Sequence edits to a minibinder against a Phyllobacteriaceae phage tail assembly protein

Target sequence: MYRLDPNPTFWAKVTVRPLGGGANEDFRVKFRALPASEYNAYDLNNPEQTRDFLVDTLEDVEDIQTLDGKSLAYSDAIRDQLIDLSHVRLAMVNAYHATFREALSGN

Starting binder sequence: MNYEEIREELEKMYYAFKEFGLTEGMKANKGVFLNVLQYEDEFDDDIDEDEVKDMLSDLFEELQ

The site on the phage tail assembly protein comprised two helical stretches, Ala36 to Ala41 and Leu90 to Ser105, the loop from Tyr42 to Asn45, and a patch around Thr15 and Arg17. The 64-residue starting binder met it mainly with its first two helices. All structures and changes in binding described here were computed, and none was measured. Each design was compared with the parent sequence, meaning the best design up to that point.

Design 1. Binder Ala28, in helix 2, was changed to Lys. The alanine had made a backbone hydrogen bond to target Asn45. Predicted binding was improved, and the edit was carried forward. Lys28 kept that bond and added hydrogen bonds to the backbone of target Asn40 and Ala41, probably because its long side chain could bring an amine to carbonyls at the end of the target helix.

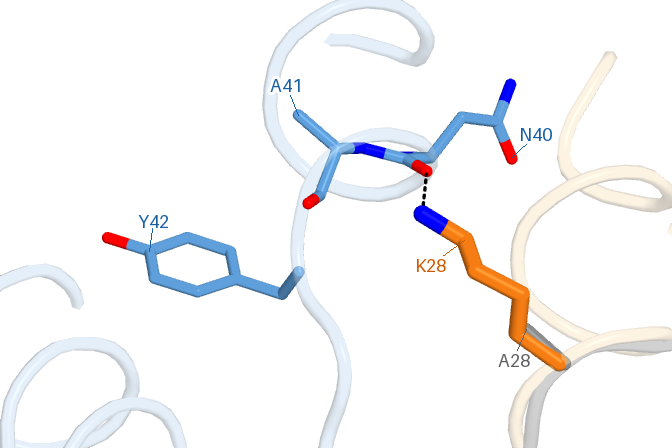
Binder Ala28 to Lys beside target Asn40, Ala41 and Tyr42, with the old side chain in gray, the new one in orange and target residues in blue. Each close-up shows one of several predicted models, with close polar atoms joined by dashes; a bond that most other predictions lack is treated as absent in the text.

Design 2. Binder Leu22, which lay against target Ala36, Tyr39 and Phe100 at the start of helix 2, was changed to Ile. The design scored below the parent sequence and was dropped. No reliable bound structure emerged. Isoleucine branches closer to the backbone than leucine, which may have suited neither the helix nor this hydrophobic patch.

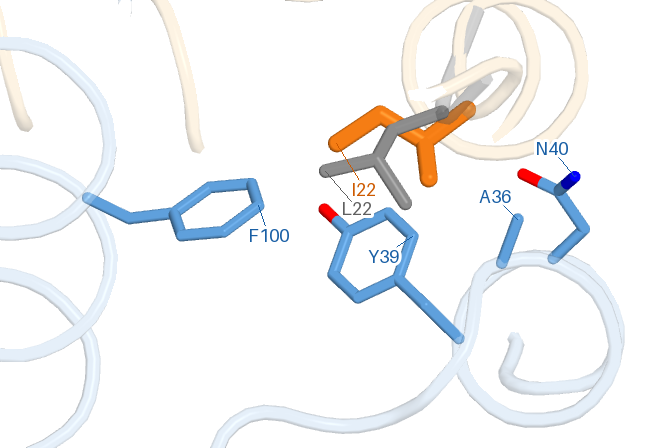
Binder Leu22 to Ile, with target Ala36, Tyr39, Asn40 and Phe100.

Design 3. Binder Gln38, in helix 2 and only grazing target Arg17, was changed to Glu. Predicted binding was essentially unchanged, and Gln38 was retained. The glutamate stayed just as peripheral, apparently too far from the arginine to profit from the opposite charge.

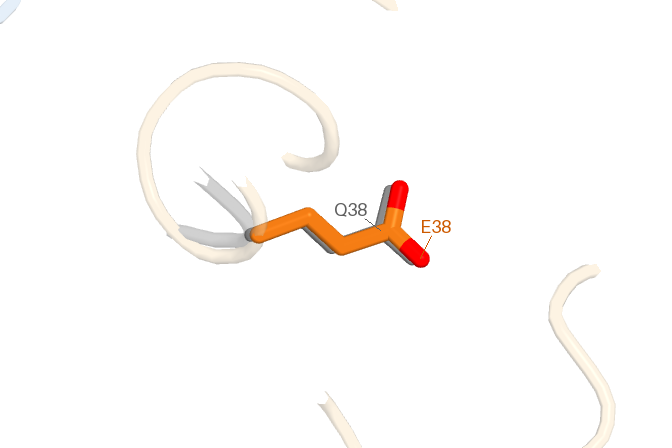
Binder Gln38 to Glu, with no target residue near enough to be drawn.

Design 4. Binder Phe17, in helix 1, was changed to Met. Its ring had rested against target Tyr39, His97 and Phe100. The design scored about level with the parent sequence and was not adopted. Met17 held target Tyr39 and Phe100 but lost His97, which binder Val36 now touched, while binder Phe20 lost target Phe100. A long, flexible hydrophobic side chain seemed able to stand in for much of the ring.

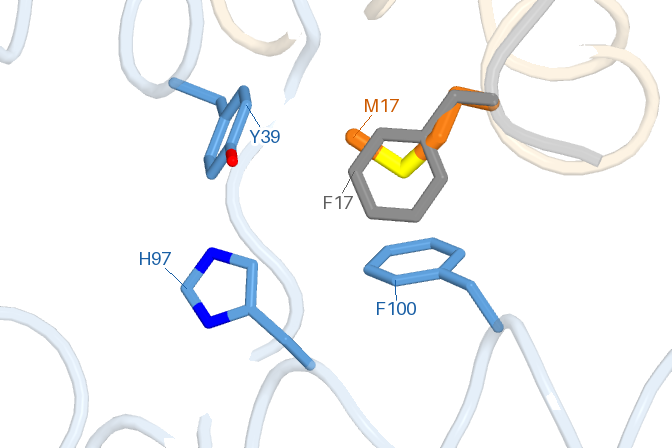
Binder Phe17 to Met, with target Tyr39, His97 and Phe100.

Design 5. Binder Val32, in helix 2 and in contact with target Leu44, Val93 and His97, was changed to Gln. Predicted affinity fell, so valine stayed. Gln32 touched the same residues, but probably paid a cost for burying a polar amide in a largely nonpolar patch. Binder Glu40 also came close to target Glu102, a possible source of repulsion.

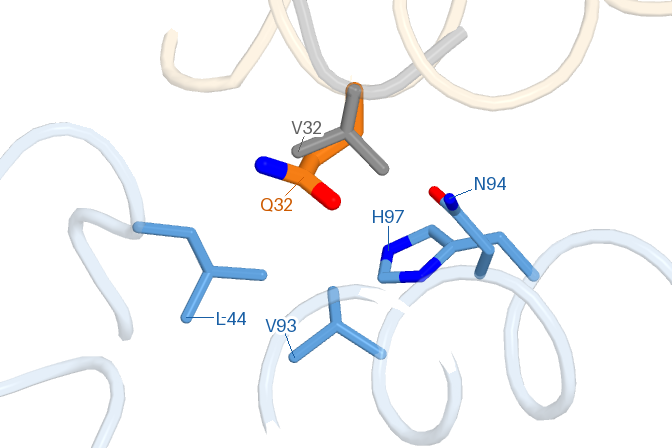
Binder Val32 to Gln, with target Leu44, Val93, Asn94 and His97.

Design 6. Binder Leu37, a helix 2 residue in marginal contact with target Arg101, was changed to Met. Predicted binding was much weaker, and the edit was discarded. The binder could not be placed on the target with confidence. So slight a contact did not explain the loss, though the leucine may have supported the binder's own fold.

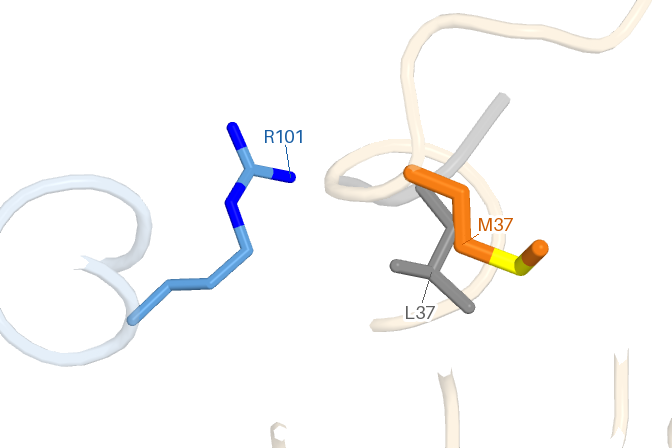
Binder Leu37 to Met, with target Arg101.

Design 7. Three binder edits were combined: Lys12 to Phe and Ala16 to Val in helix 1, and Phe33 to Trp in helix 2. Lys12 had brushed target Leu104, Ala16 had sat against it, and Phe33 had contacted target His97. The design scored far below the parent sequence, and none of the edits was kept. Its bound arrangement was uncertain. Extra bulk at position 16 or 33 could have crowded the interface, but the edits were not separated.

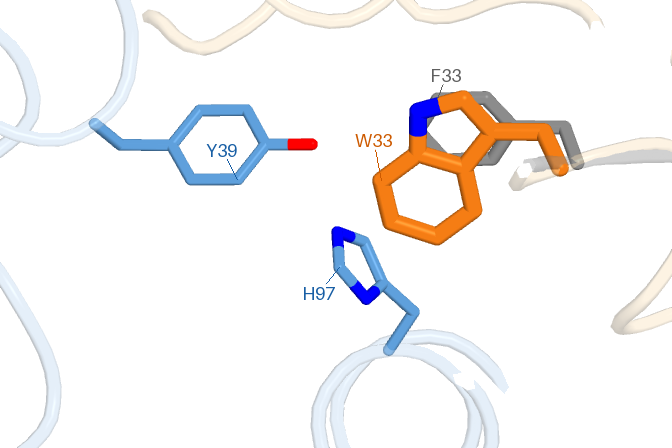
Binder Phe33 to Trp, with target Tyr39 and His97.

Design 8. Binder Met13, which leaned on target Arg101 from helix 1, was changed to Phe. The edit was predicted to boost binding and entered the parent sequence. Phe13 contacted the same arginine, so any gain probably came from a better fit, with a rigid, flat ring offering a broader face than methionine.

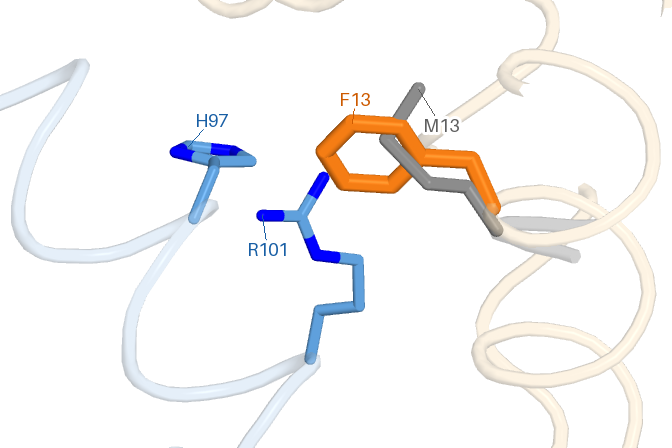
Binder Met13 to Phe, with target His97 and Arg101.

Design 9. Binder Lys12, in helix 1 and by now without a consistent target contact, was changed to Tyr. Predicted affinity rose, and Tyr12 was kept. The new ring lay against target Arg101. It plausibly helped both by adding contact surface and by removing a positive charge near the arginine.

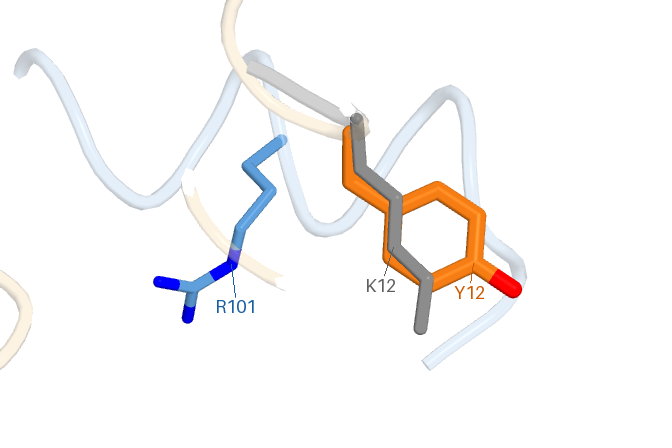
Binder Lys12 to Tyr, with target Arg101.

Design 10. Binder Tyr39, late in helix 2, was changed to Ser. It had touched target Thr15, Arg17, Ala91 and Asn94, with a hydrogen bond to the Thr15 backbone and another from its own backbone to Arg17. Predicted binding was about the same, and the edit was not taken up. Ser39 kept only the backbone bond to Arg17, suggesting that the ring's extensive contacts had brought little net benefit.

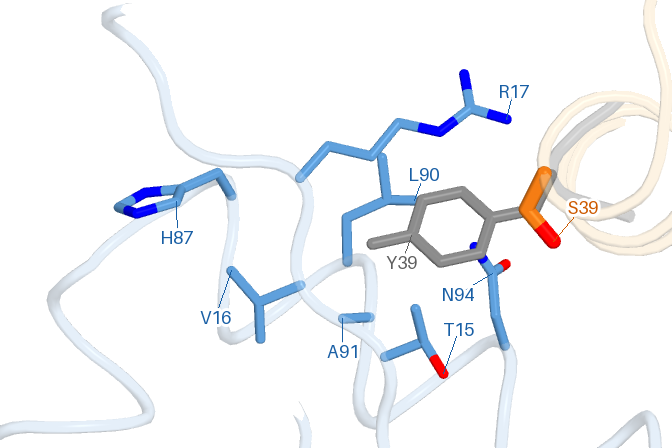
Binder Tyr39 to Ser, with target residues including Thr15, Arg17, Ala91 and Asn94.

Design 11. Binder Gly25, in helix 2, was changed to Leu. Its backbone had been hydrogen-bonded to target Asn40. Predicted binding was sharply reduced, and glycine was retained. No dependable model of the complex was obtained. The helix probably approached the target too closely here to leave room for a large side chain.

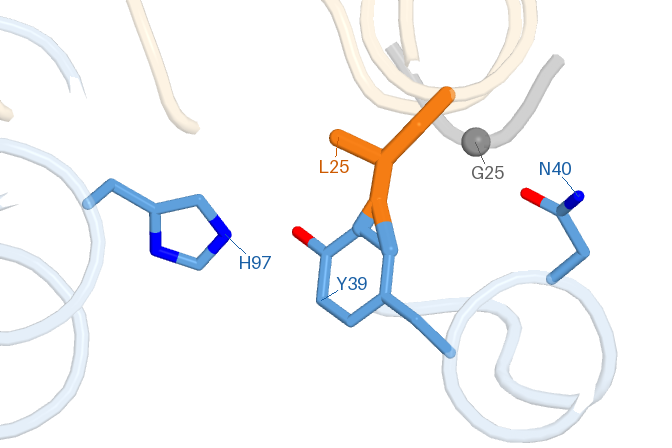
Binder Gly25 to Leu, with target Tyr39, Asn40 and His97.

Design 12. Binder Leu59, in helix 3 and with no persistent target contact, was changed to Ile. The design scored above the parent sequence and replaced it. Ile59 likewise made no lasting contact, so the interface offered no explanation. A change in the binder's internal packing was one possibility.

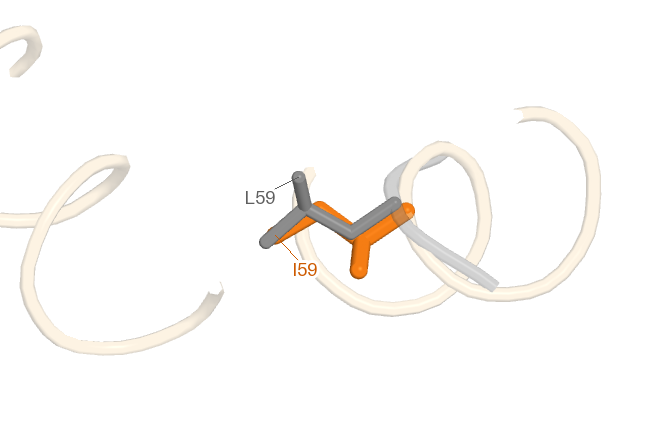
Binder Leu59 to Ile, with no target residue near enough to be drawn.

Design 13. Binder Tyr12 was changed to Phe. At this stage the tyrosine lay against target Arg101 and Ser105 and was hydrogen-bonded to the serine. Predicted affinity hardly moved, and Tyr12 remained. Phe12 touched both residues without the hydrogen bond, which implied that the hydroxyl was dispensable. It also made Phe12 a less likely cause of the loss in design 7, although the surrounding sequence had since changed.

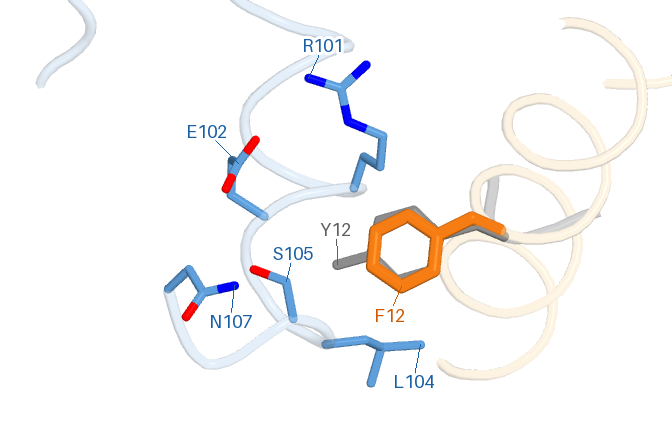
Binder Tyr12 to Phe, with target residues including Arg101, Leu104 and Ser105.

Design 14. Binder Leu37, still only skimming target Arg101, was changed to Phe. Predicted affinity fell steeply, and the edit was dropped. Phe37 made fuller contact with the arginine, binder Glu9 gained a salt bridge to it, and binder Phe13 reached target Phe100. However, binder Phe13 and Phe17 both lost target His97. Together with design 6, this suggested that leucine's shape helped hold the two binding helices in position.

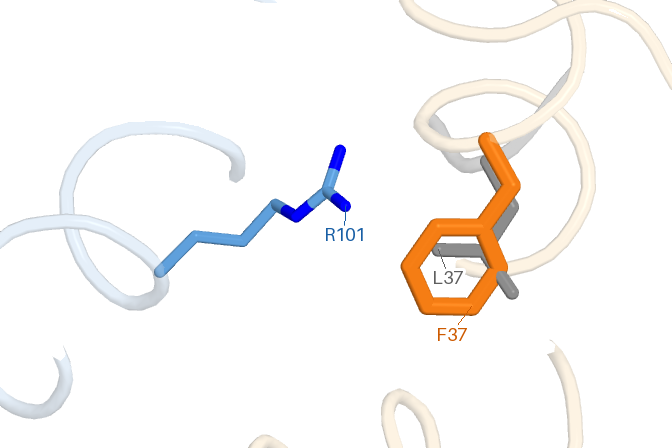
Binder Leu37 to Phe, with target Arg101.

Design 15. Binder helix 2 received three edits: Thr23 to Ile, Asn35 to Ser and Tyr39 to Gln. Thr23 had lightly touched target Asn40, Asn35 had contacted target Leu90, and the tyrosine had spanned target Thr15, Arg17, Ala91 and Asn94. Predicted binding was stronger, and all three were carried forward. Ile23 remained peripheral, while Ser35 and Gln39 each exchanged the earlier contacts for a hydrogen bond to target Asn94. Binder Tyr12 lost its bond to target Ser105, and binder Lys28 a contact with target Asp43. The pairing with Asn94 may have outweighed these losses, but no single edit could be credited.

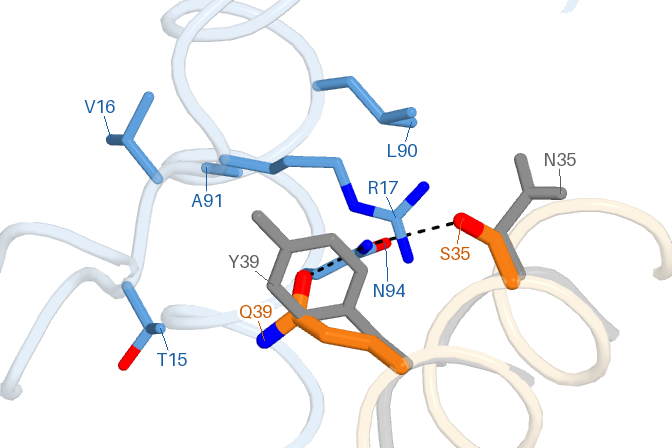
Binder Tyr39 to Gln and Asn35 to Ser, with target residues including Thr15, Arg17, Leu90 and Asn94.

Design 16. Binder Phe17, seated against target Tyr39, His97 and Phe100, was changed to Leu. The edit was predicted to diminish binding greatly and was not kept. Leu17 reached only Phe100. Since methionine had been tolerated and had also reached target Tyr39, the position appeared to need reach as well as hydrophobicity.

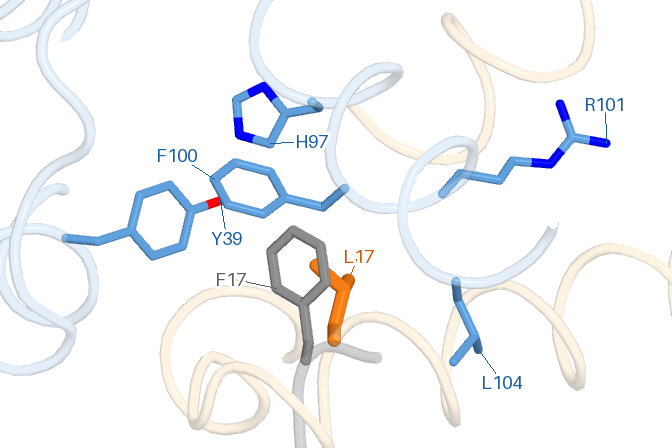
Binder Phe17 to Leu, with target residues including Tyr39, His97 and Phe100.

Design 17. The binder edits were Phe20 to Met in helix 1, and Lys28 to Val and Val36 to His in helix 2. Phe20 had touched target Leu104, Lys28 had bonded to target Asn40, Ala41 and Asn45, and Val36 had rested on target Asn94 and Ala98. The design scored far below the parent sequence and was set aside. It yielded no trustworthy bound structure. Loss of the lysine's amine or crowding by histidine could have contributed, as could removal of the ring.

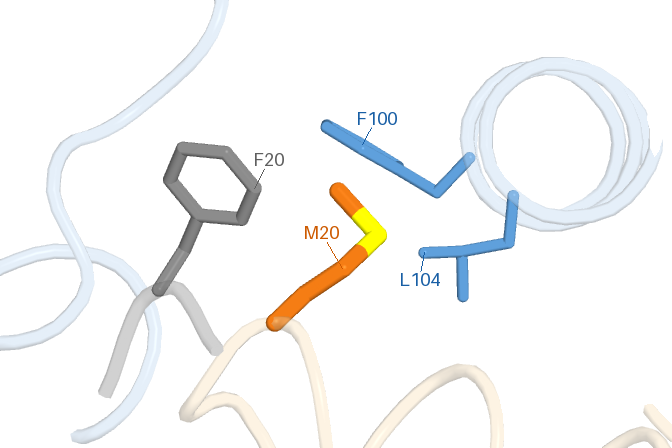
Binder Phe20 to Met, with target Phe100 and Leu104.

Design 18. Binder Ser35, hydrogen-bonded to target Asn94 from helix 2, was changed to Tyr. Predicted binding was far weaker, so serine stayed. Tyr35 lay against target Leu90 and made no bond to Asn94. Asparagine had earlier touched Leu90 without that bond too, so the ring's bulk may have added to the penalty.

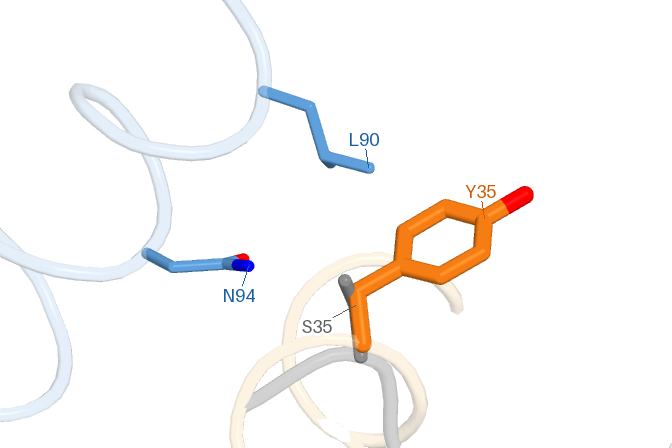
Binder Ser35 to Tyr, with target Leu90 and Asn94.

Design 19. Three edits were made in binder helix 2: Lys28 to Tyr, Gln39 to Val and Glu40 to Tyr. Lys28 had bonded to target Asn40, Ala41 and Asn45, Gln39 had bonded to target Asn94, and Glu40 had formed a salt bridge with target Arg101. Predicted binding was greatly reduced, and the parent sequence stood. Tyr28 kept the backbone bond to Asn45 and touched target Asp43, Val39 rested on Asn94, and Tyr40 scarcely reached target Ala98. Binder Val39 and Gln38 gained backbone bonds to target Arg17. These contacts probably could not replace the lost side-chain hydrogen bonds and salt bridge, though each edit's share was unresolved.

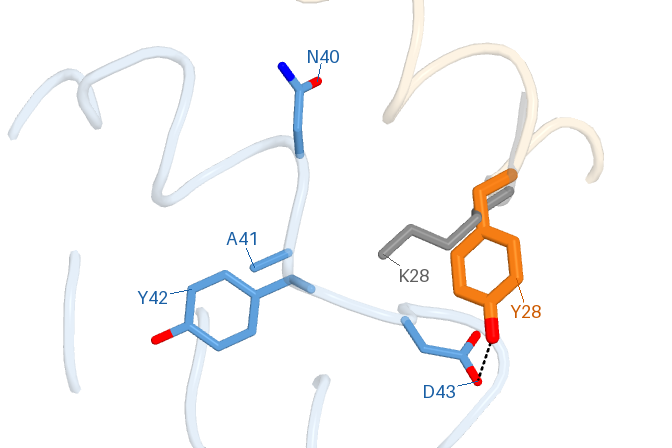
Binder Lys28 to Tyr, with target Asn40, Ala41, Tyr42 and Asp43.

Design 15 was the best overall. It scored far above the starting binder, and its interface was predicted with confidence. It carried Lys12 to Tyr, Met13 to Phe, Thr23 to Ile, Ala28 to Lys, Asn35 to Ser, Tyr39 to Gln and Leu59 to Ile.

Final binder sequence: MNYEEIREELEYFYYAFKEFGLIEGMKKNKGVFLSVLQQEDEFDDDIDEDEVKDMLSDIFEELQ

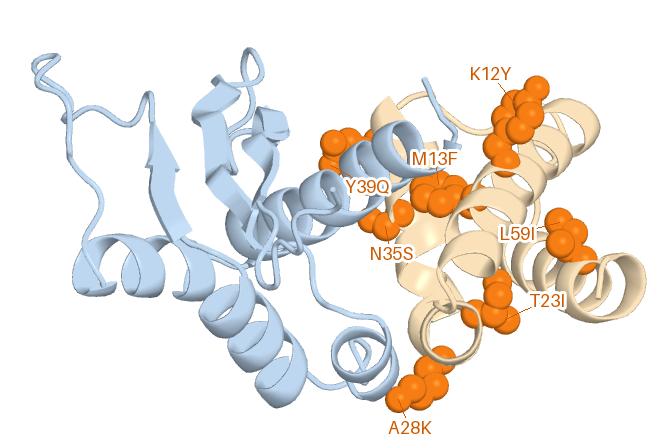
The final complex, with the target in pale blue, the binder in pale orange and side chains that differ from the start as orange spheres.

The predictions favored a closely fitted hydrophobic face over target Tyr39, Leu44, Val93, His97 and Phe100. On the binder, this meant a far-reaching side chain at 17 (Phe, with Met tolerated), Leu at 22 and nonpolar Val at 32. Binder Ala16, Phe20, Phe33 and Val36 extended that face but were never edited alone. Near target Arg101, aromatic rings were preferred at binder positions 13 and 12, although Tyr12 was not among the final model's main contacts.

Around this face, the predictions favored polar partners: binder Lys28 for the backbone of target Asn40 and Ala41 and, as part of a combined change, binder Ser35 and Gln39 for target Asn94. The final model also retained hydrogen bonds from binder Asn29 to the target loop and showed a salt bridge from binder Glu40 to target Arg101. The predictions disfavored bulk at binder positions 25 and 35, Leu at 17, Ile at 22, a polar amide at 32, and both replacements tried for Leu37, despite that residue's minimal contact with the target.